User: The target is the MaoC-like domain-containing protein from Selaginella moellendorffii.

Target sequence: MLLKQAWRRTNSCQENHRLLHRVRRLATGNAGPEDAISADRETLKSGARFTATRAFSQDDLAQYSALSGDSNPIHTQRSSAQAAGFAGGCVVHGMLTAGLFPAIIGSNFPGAIYVSQTLKFQQPAFAGDDLVAQVTVLDCVRIKRHYKVTFATSCFKCTTPDAIVVDGTAVALLPG

Starting minibinder sequence: MELLGPVEFPATRARDGDSTYWLRGVLLFRRPDGDAEVRIYYLERSRDADGILVVHLHREIVRRPTVEEALAAARELVQ

Here is the predicted structure of the unmutated complex.
């Protein structure tokens, strides 16, 4: 438990540009499992975890409001959020936080077809909050040239992992 | 904010310590203030102490006054 929490804190709360700057191109020659571009049995074992960190700025919220048509002022006007009882600032759209789940799956498995998603919005997230989104393989079934994968999905605050923002279950078809 | 498009970078894989990194995508935007913004998405794959696969999706943002400068800075970051 402590090692997993330390790993998440190290990777989710550090400046990404320093981490990327340390990355070197290396020819490994042993590219097999590290080519997790496509689904396979090793990648899709139960318990495999896929994560992303994100902090949504007020500008991000304004862009999502404009794109989606969700003009609820609690997302873009701090005074409106405060009047609605949210002392933490502008509220991140619940569906915007849930959008991290398909972003993770689609980035890990290009060509993935998202089939279904259930969601429970447990707590508000505010602009500037450091969020961790995580999808975990629960079940994987081969269907012809695809894998039908069930994921547990959870988004929580980086500093308080028990502070669940949204959770649920996703089903996707991954190309084999 | 205006999406100018995806930018093709060479398929890039790198290793640092126990982790392997893959470049997944690069998107170029024009900001309202006129600056260029490049968003770089890459995967970090590792295994935890129990041998369970863990993959993290990273997003790096580079902003510069021009498209040429932003792309040059992005290229330097992925080298």
């Amino acid at each position: 438990m402590l090692l997993k929490q330390a790993w998440r804190r190290t990777n989710s709360c550090q400046e990404n540009h320093r981490l990327l700057h340390r990355v070197r191109r290396l020819a490994t020659g042993n590219a097999g499992p590290e080519d997790a571009i496509s689904a396979d049995r090793e990648t899709l074992k139960s318990g495999a975890r896929f994560t992303a960190t994100r902090a949504f700025s007020q500008d991000d919220l304004a862009q999502y409001s404009a794109l989606s048509g969700d003009s609820n002022p609690i997302h873009t006007q701090r005074s409106s959020a405060q009047a609605a009882g949210f002392a933490g600032g502008c509220v991140v759209h619940g569906m915007l936080t849930a959008g991290l789940f398909p972003a993770i799956i689609g980035s890990n498995f290009p060509g993935a077809i998202y089939v279904s998603q259930t969601l429970k919005f447990q707590q508000p997230a505010f602009a500037g909050d450091d969020l961790v989104a995580q999808v975990t393989v629960l079940d994987c079934v081969r269907i012809k040239r695809h894998y039908k994968v069930t994921f547990a999905t959870s988004c929580f605050k980086c500093t308080t992992p028990d502070a669940i923002v949204v959770d649920g279950t996703a089903v996707a078809l991954l190309p084999g | 904010m205006e999406l100018l498009g995806p930018v093709e970078f060479p398929a890039t894989r790198a290793r640092d310590g126990d982790s392997t990194y893959w470049l997944r995508g690069v998107l170029l935007f024009r900001r309202p203030d006129g600056d260029a913004e490049v968003r770089i998405y890459y995967l970090e794959r590792s295994r935890d102490a129990d041998g369970i696969l863990v993959v993290h999706l990273h997003r790096e943002i580079v902003r510069r006054p021009t498209v040429e400068e932003a792309l040059a800075a992005a290229r330097e970051l992925v080298q």

Model: All structures and binding outcomes here are predicted from computed models of the interface, and none is measured.

User: What does the replacement R59Q do to the binder?

Model: It is predicted to strengthen binding. R59, on the binder's fifth strand, puts its positive charge close to that of target R54. Glutamine keeps the contact and adds a hydrogen bond, so relief of repulsion is a likely reason for the gain. The binder also shifts, losing some contacts while its R39 forms a salt bridge with target D60 and its H56 bonds to the backbone of target T53. This design becomes the parent.

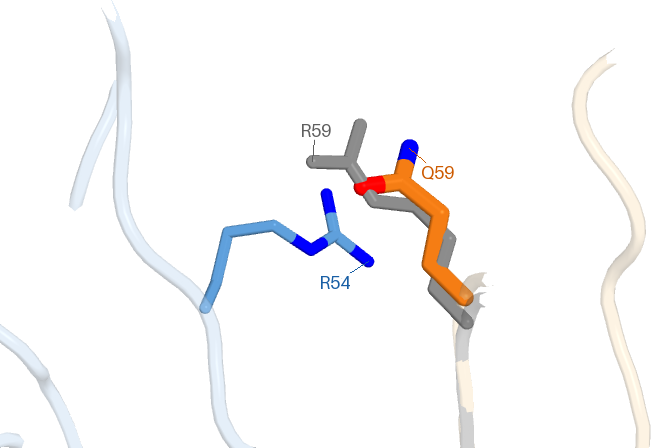
R59Q beside target R54, with the old side chain in gray, the new one in orange and target residues in blue. Each close-up shows one of several predicted models, with close polar atoms joined by dashes; the discussion ignores those that don't recur across predictions.

User: How does R31Y+E60T compare with that parent?

Model: It scores below it. R31, on the binder's third strand, has a salt bridge with target D59, which the uncharged tyrosine only grazes. On the fifth strand, T60 meets target L20, where E60 has no lasting contact. The broken bridge is a plausible cause, though this step cannot separate the replacements. Neither is kept.

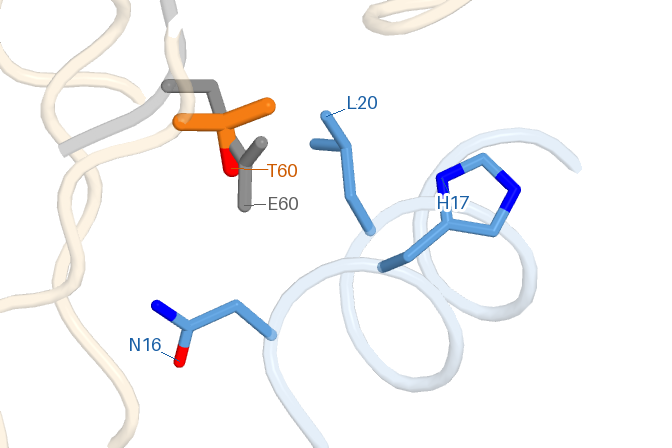
E60T with target N16, H17 and L20.

User: What about R24D?

Model: This is expected to reduce affinity, so the parent stays. From the third strand, binder R24 hydrogen-bonds to the backbone of target S107 and rests against P110. Aspartate is short, cannot donate that bond and hardly reaches S107, which probably explains the drop. As the binder moves, its Q59 also loses hold of target R54.

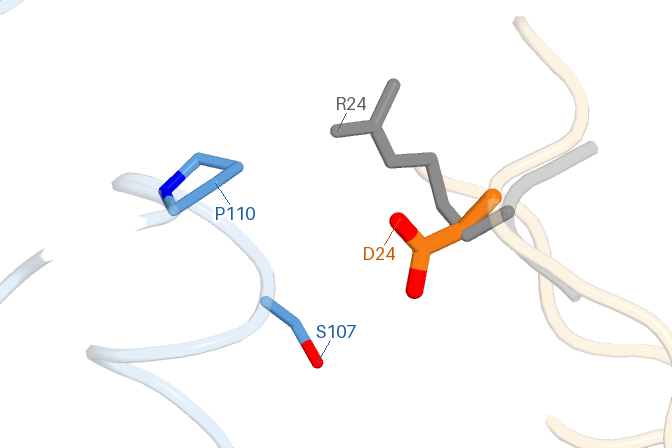
R24D with target S107 and P110.

User: And E76R, in the binder's helix?

Model: Predicted binding is essentially unchanged. E76 has a hydrogen bond involving backbone with target R24, while arginine finds no stable partner. Either that bond matters little, or new contacts from binder R13 and A14 offset its loss. The replacement is not carried forward.

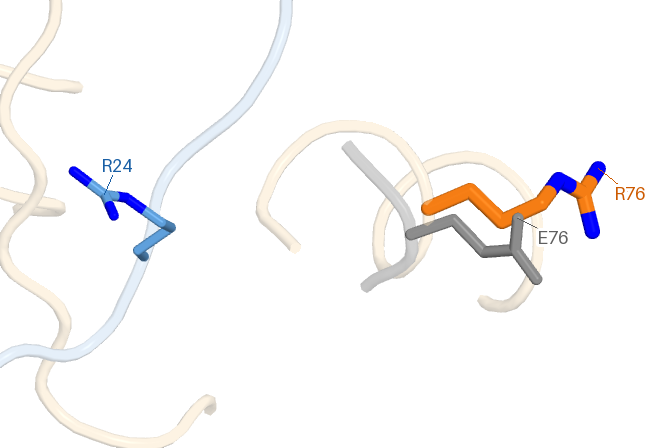
E76R with target R24.

User: What happens with R15I+I52W?

Model: The pair scores far below the parent and is dropped. R15, on the second strand, only brushes target L26, and I52, on the fifth, lightly meets target G47, A48 and R49. The variant has no reliably modelled placement on the target. Tryptophan may be too bulky there, but the loss of R15 could equally contribute.

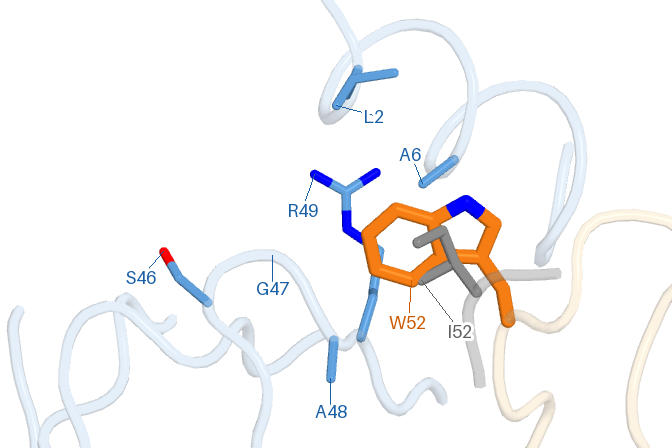
I52W with target L2, A6, S46, G47, A48 and R49.

User: How does R24K+V55Q fare?

Model: It is predicted to weaken binding greatly, and the parent stands. Binder V55 lies on the fifth strand, which pairs edge to edge with a target strand. Its backbone bonds to target R49 and T51, and it nestles against F50 and N108. Glutamine may be too long for that space, while lysine may not reproduce the bond from binder R24 to target S107. The modelled complex is too uncertain to tell.

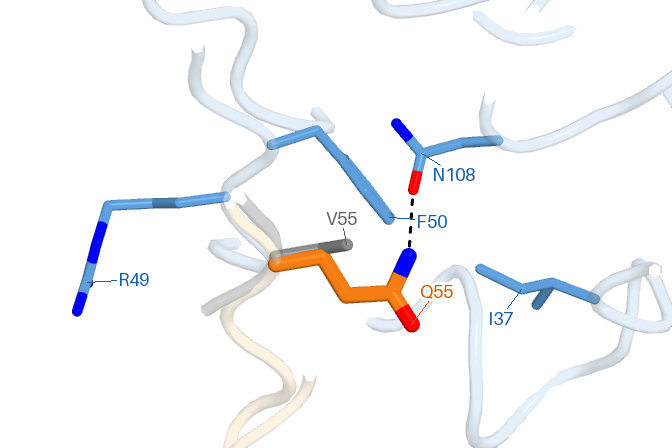
V55Q with target I37, R49, F50 and N108.

User: What about V54F alone?

Model: A large reduction in affinity is expected, and it is not kept. Binder V54, on the same strand, makes only glancing contact with target R49, yet with phenylalanine the binder has no dependable docked position. The ring may crowd the paired strands. Light contact does not necessarily mean spare room.

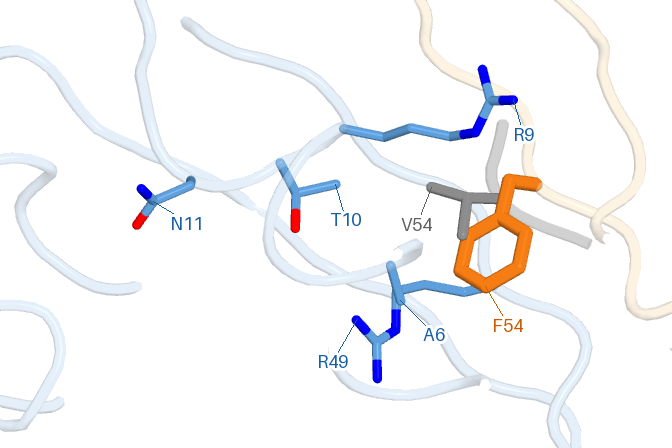
V54F with target A6, R9, T10, N11 and R49.

User: What does R13I+Y42S do?

Model: It scores below the parent, which remains in place. On the second strand, R13 skims target L26, T28 and A31, whereas I13 sits against A31 and D35. On the fourth, S42 meets target L20 more fully than Y42 does. These closer contacts do not explain the decline, and neither replacement can be singled out.

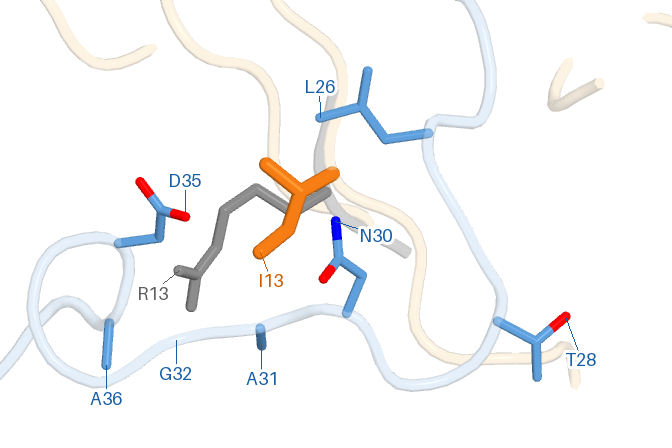
R13I with target L26, T28, N30, A31, G32, D35 and A36.

User: And V78I?

Model: It scores about level with the parent and is not adopted. V78, in the binder's helix, has no persistent target contact, and the slightly larger isoleucine just reaches target V23 and R25. Such marginal contact appears to add little.

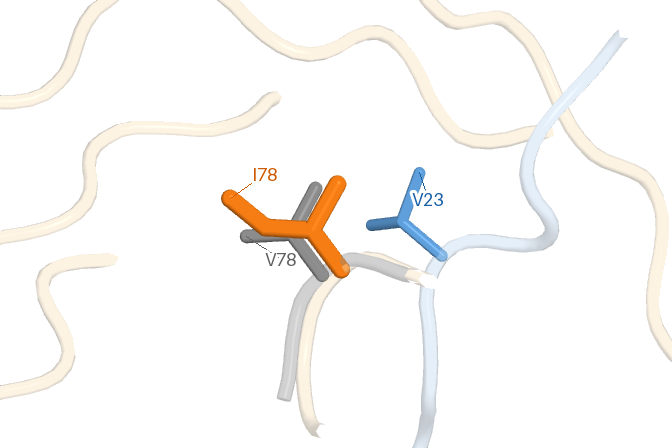
V78I with target V23.

User: What if the two replacements are R31S+V78I?

Model: Together they are predicted to weaken binding, and both are left behind. Serine loses the salt bridge from binder R31 to target D59, while I78 only grazes target V23 and R24. Because V78I alone is neutral, R31S is the likely cause. That fits R31Y+E60T, which breaks the same bridge.

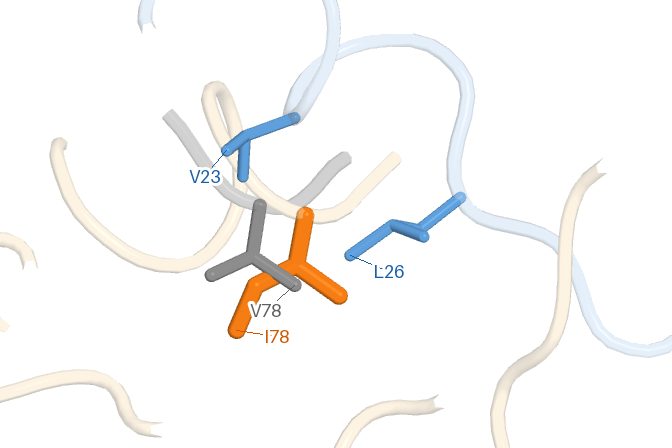
V78I, in the design that also carries R31S, with target V23 and L26.

User: What is the effect of V55S?

Model: It is expected to enhance affinity greatly. Serine preserves valine's backbone bonds to target R49 and T51 and its contact with F50. It adds a further backbone-involving bond with T51 and a hydrogen bond to N108, which valine can only lean against. With the binder settling differently, its I52 also meets target G47. A small side chain with a hydroxyl seems to suit this tight, partly polar site. This is the new parent, carrying V55S+R59Q.

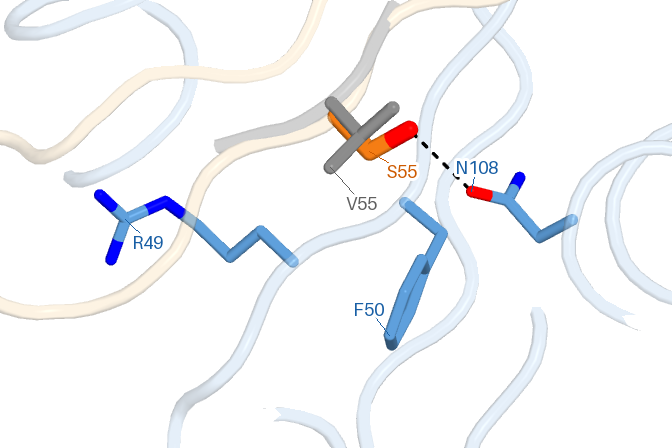
V55S with target R49, F50 and N108.

User: How does E60R do on that parent?

Model: No real change in affinity is predicted, so the parent is retained. Neither glutamate nor arginine at binder position 60 holds a consistent contact with the target, which probably explains why reversing the charge matters so little.

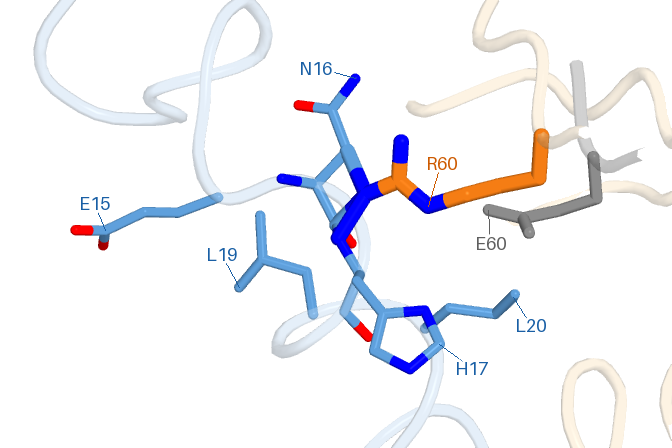
E60R with target E15, N16, H17, L19 and L20.

User: And S55K?

Model: That scores far below the parent, and serine stays. Binder S55 bonds with target R49, T51 and N108, but with lysine no trustworthy complex emerges. A long, charged side chain probably cannot fit beside target F50 and N108. The same crowding could account for the R24K+V55Q result.

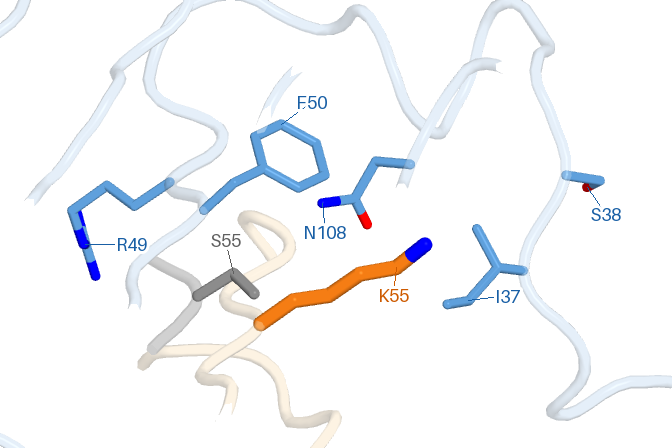
S55K with target I37, S38, R49, F50 and N108.

User: What about E60Q?

Model: Binding is predicted to stay much the same. Unlike glutamate, glutamine settles against target L20, and binder H56 picks up target N16. These contacts bring no evident benefit, and the parent is unchanged.

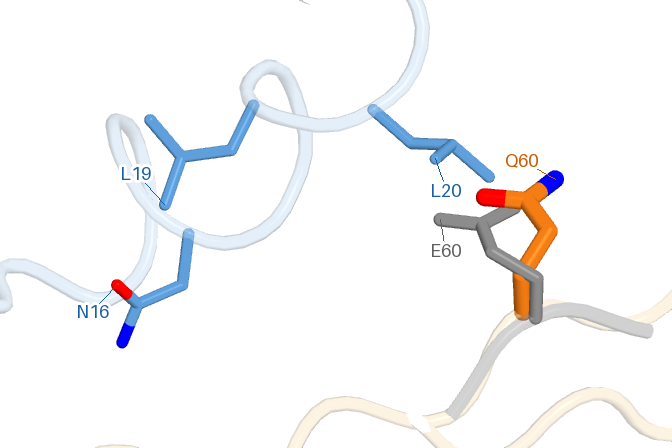
E60Q with target N16, L19 and L20.

User: How does Y21F+L43M turn out?

Model: It is predicted to weaken binding sharply and is set aside. On the third strand, Y21 lightly touches target R22, while F21 lies against L19. On the fourth, both L43 and M43 contact target S107 and N108. The binder shifts, gaining a few contacts as its L57 loses target A103. These changes do not readily explain so large a drop, or show which replacement causes it.

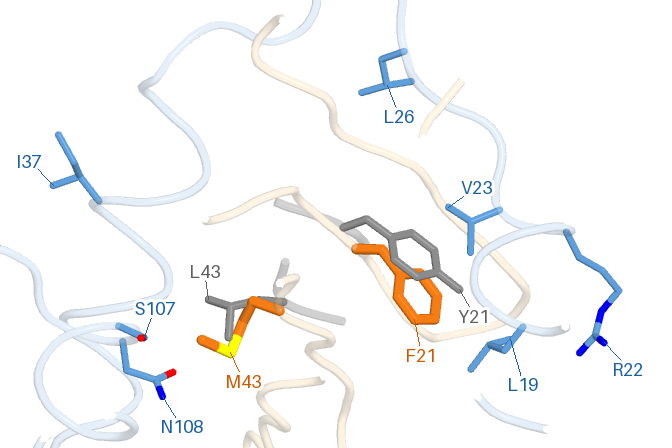
Y21F+L43M with target L19, R22, V23, L26, I37, S107 and N108.

User: What does W22F+E60R do?

Model: This pair scores above the parent, and both replacements are kept. On the third strand, W22 contacts target I37, while the smaller F22 fits against both D35 and I37. Binder R60 still has no regular partner. Elsewhere, binder I52 gains target K45 and A48, and binder V54 gains R49, although some contacts go, including a salt bridge from binder D16 to target R22. Since E60R alone is neutral on the same parent, W22F probably drives the gain, perhaps by letting the sheet sit more snugly.

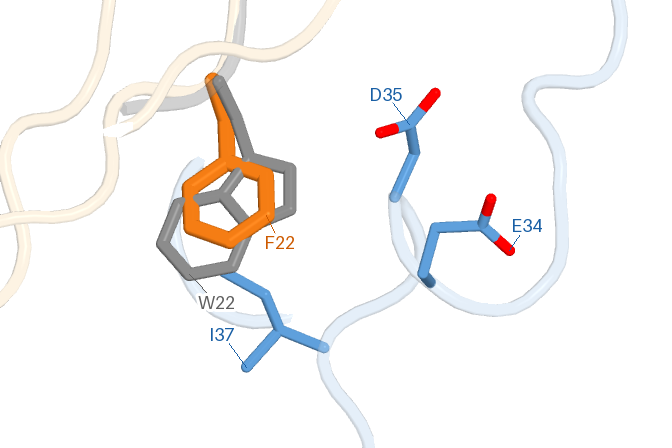
W22F with target E34, D35 and I37, with the old binder overlaid on the new pose.

User: Which design is best overall?

Model: The one carrying W22F+V55S+R59Q+E60R, which scores far above the start and has a confidently predicted interface.

Final sequence: MELLGPVEFPATRARDGDSTYFLRGVLLFRRPDGDAEVRIYYLERSRDADGILVSHLHQRIVRRPTVEEALAAARELVQ

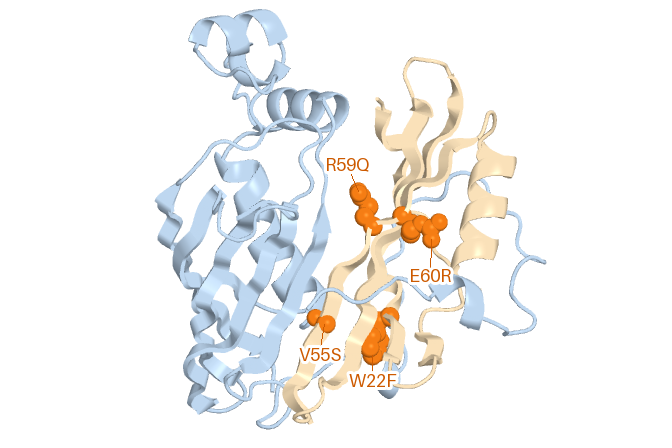
The whole final complex, with the target in pale blue, the binder in pale orange and side chains that differ from the start as orange spheres.

User: What does this target want from a binder?

Model: The predictions favor a binder strand that pairs with the target's R49 to T51 stretch, here through the backbones of L53, S55 and L57. Position 55 does best with a small, polar serine that bonds to target N108. Binder H56 hydrogen-bonds to target T51 and T53, and the hydrophobic L53 and L57 cover target F50 and A103, though these three are never varied. Beside target R54, neutral glutamine at binder position 59 is preferred to arginine.

Around that strand, the models favor phenylalanine at 22 against target D35 and I37, arginine at 24 reaching the backbone of target S107, and arginine at 31 pairing with target D59. Further salt bridges join binder R13, R39 and D48 to target D35, D60 and R49, respectively. Binder positions 60, 76 and 78 tolerate the single replacements tried.

The predictions argue against long side chains at 55, a bulky ring at 54, aspartate at 24 and removal of the charge at 31. R15I+I52W, R13I+Y42S and Y21F+L43M are also best avoided, though their individual replacements remain unresolved.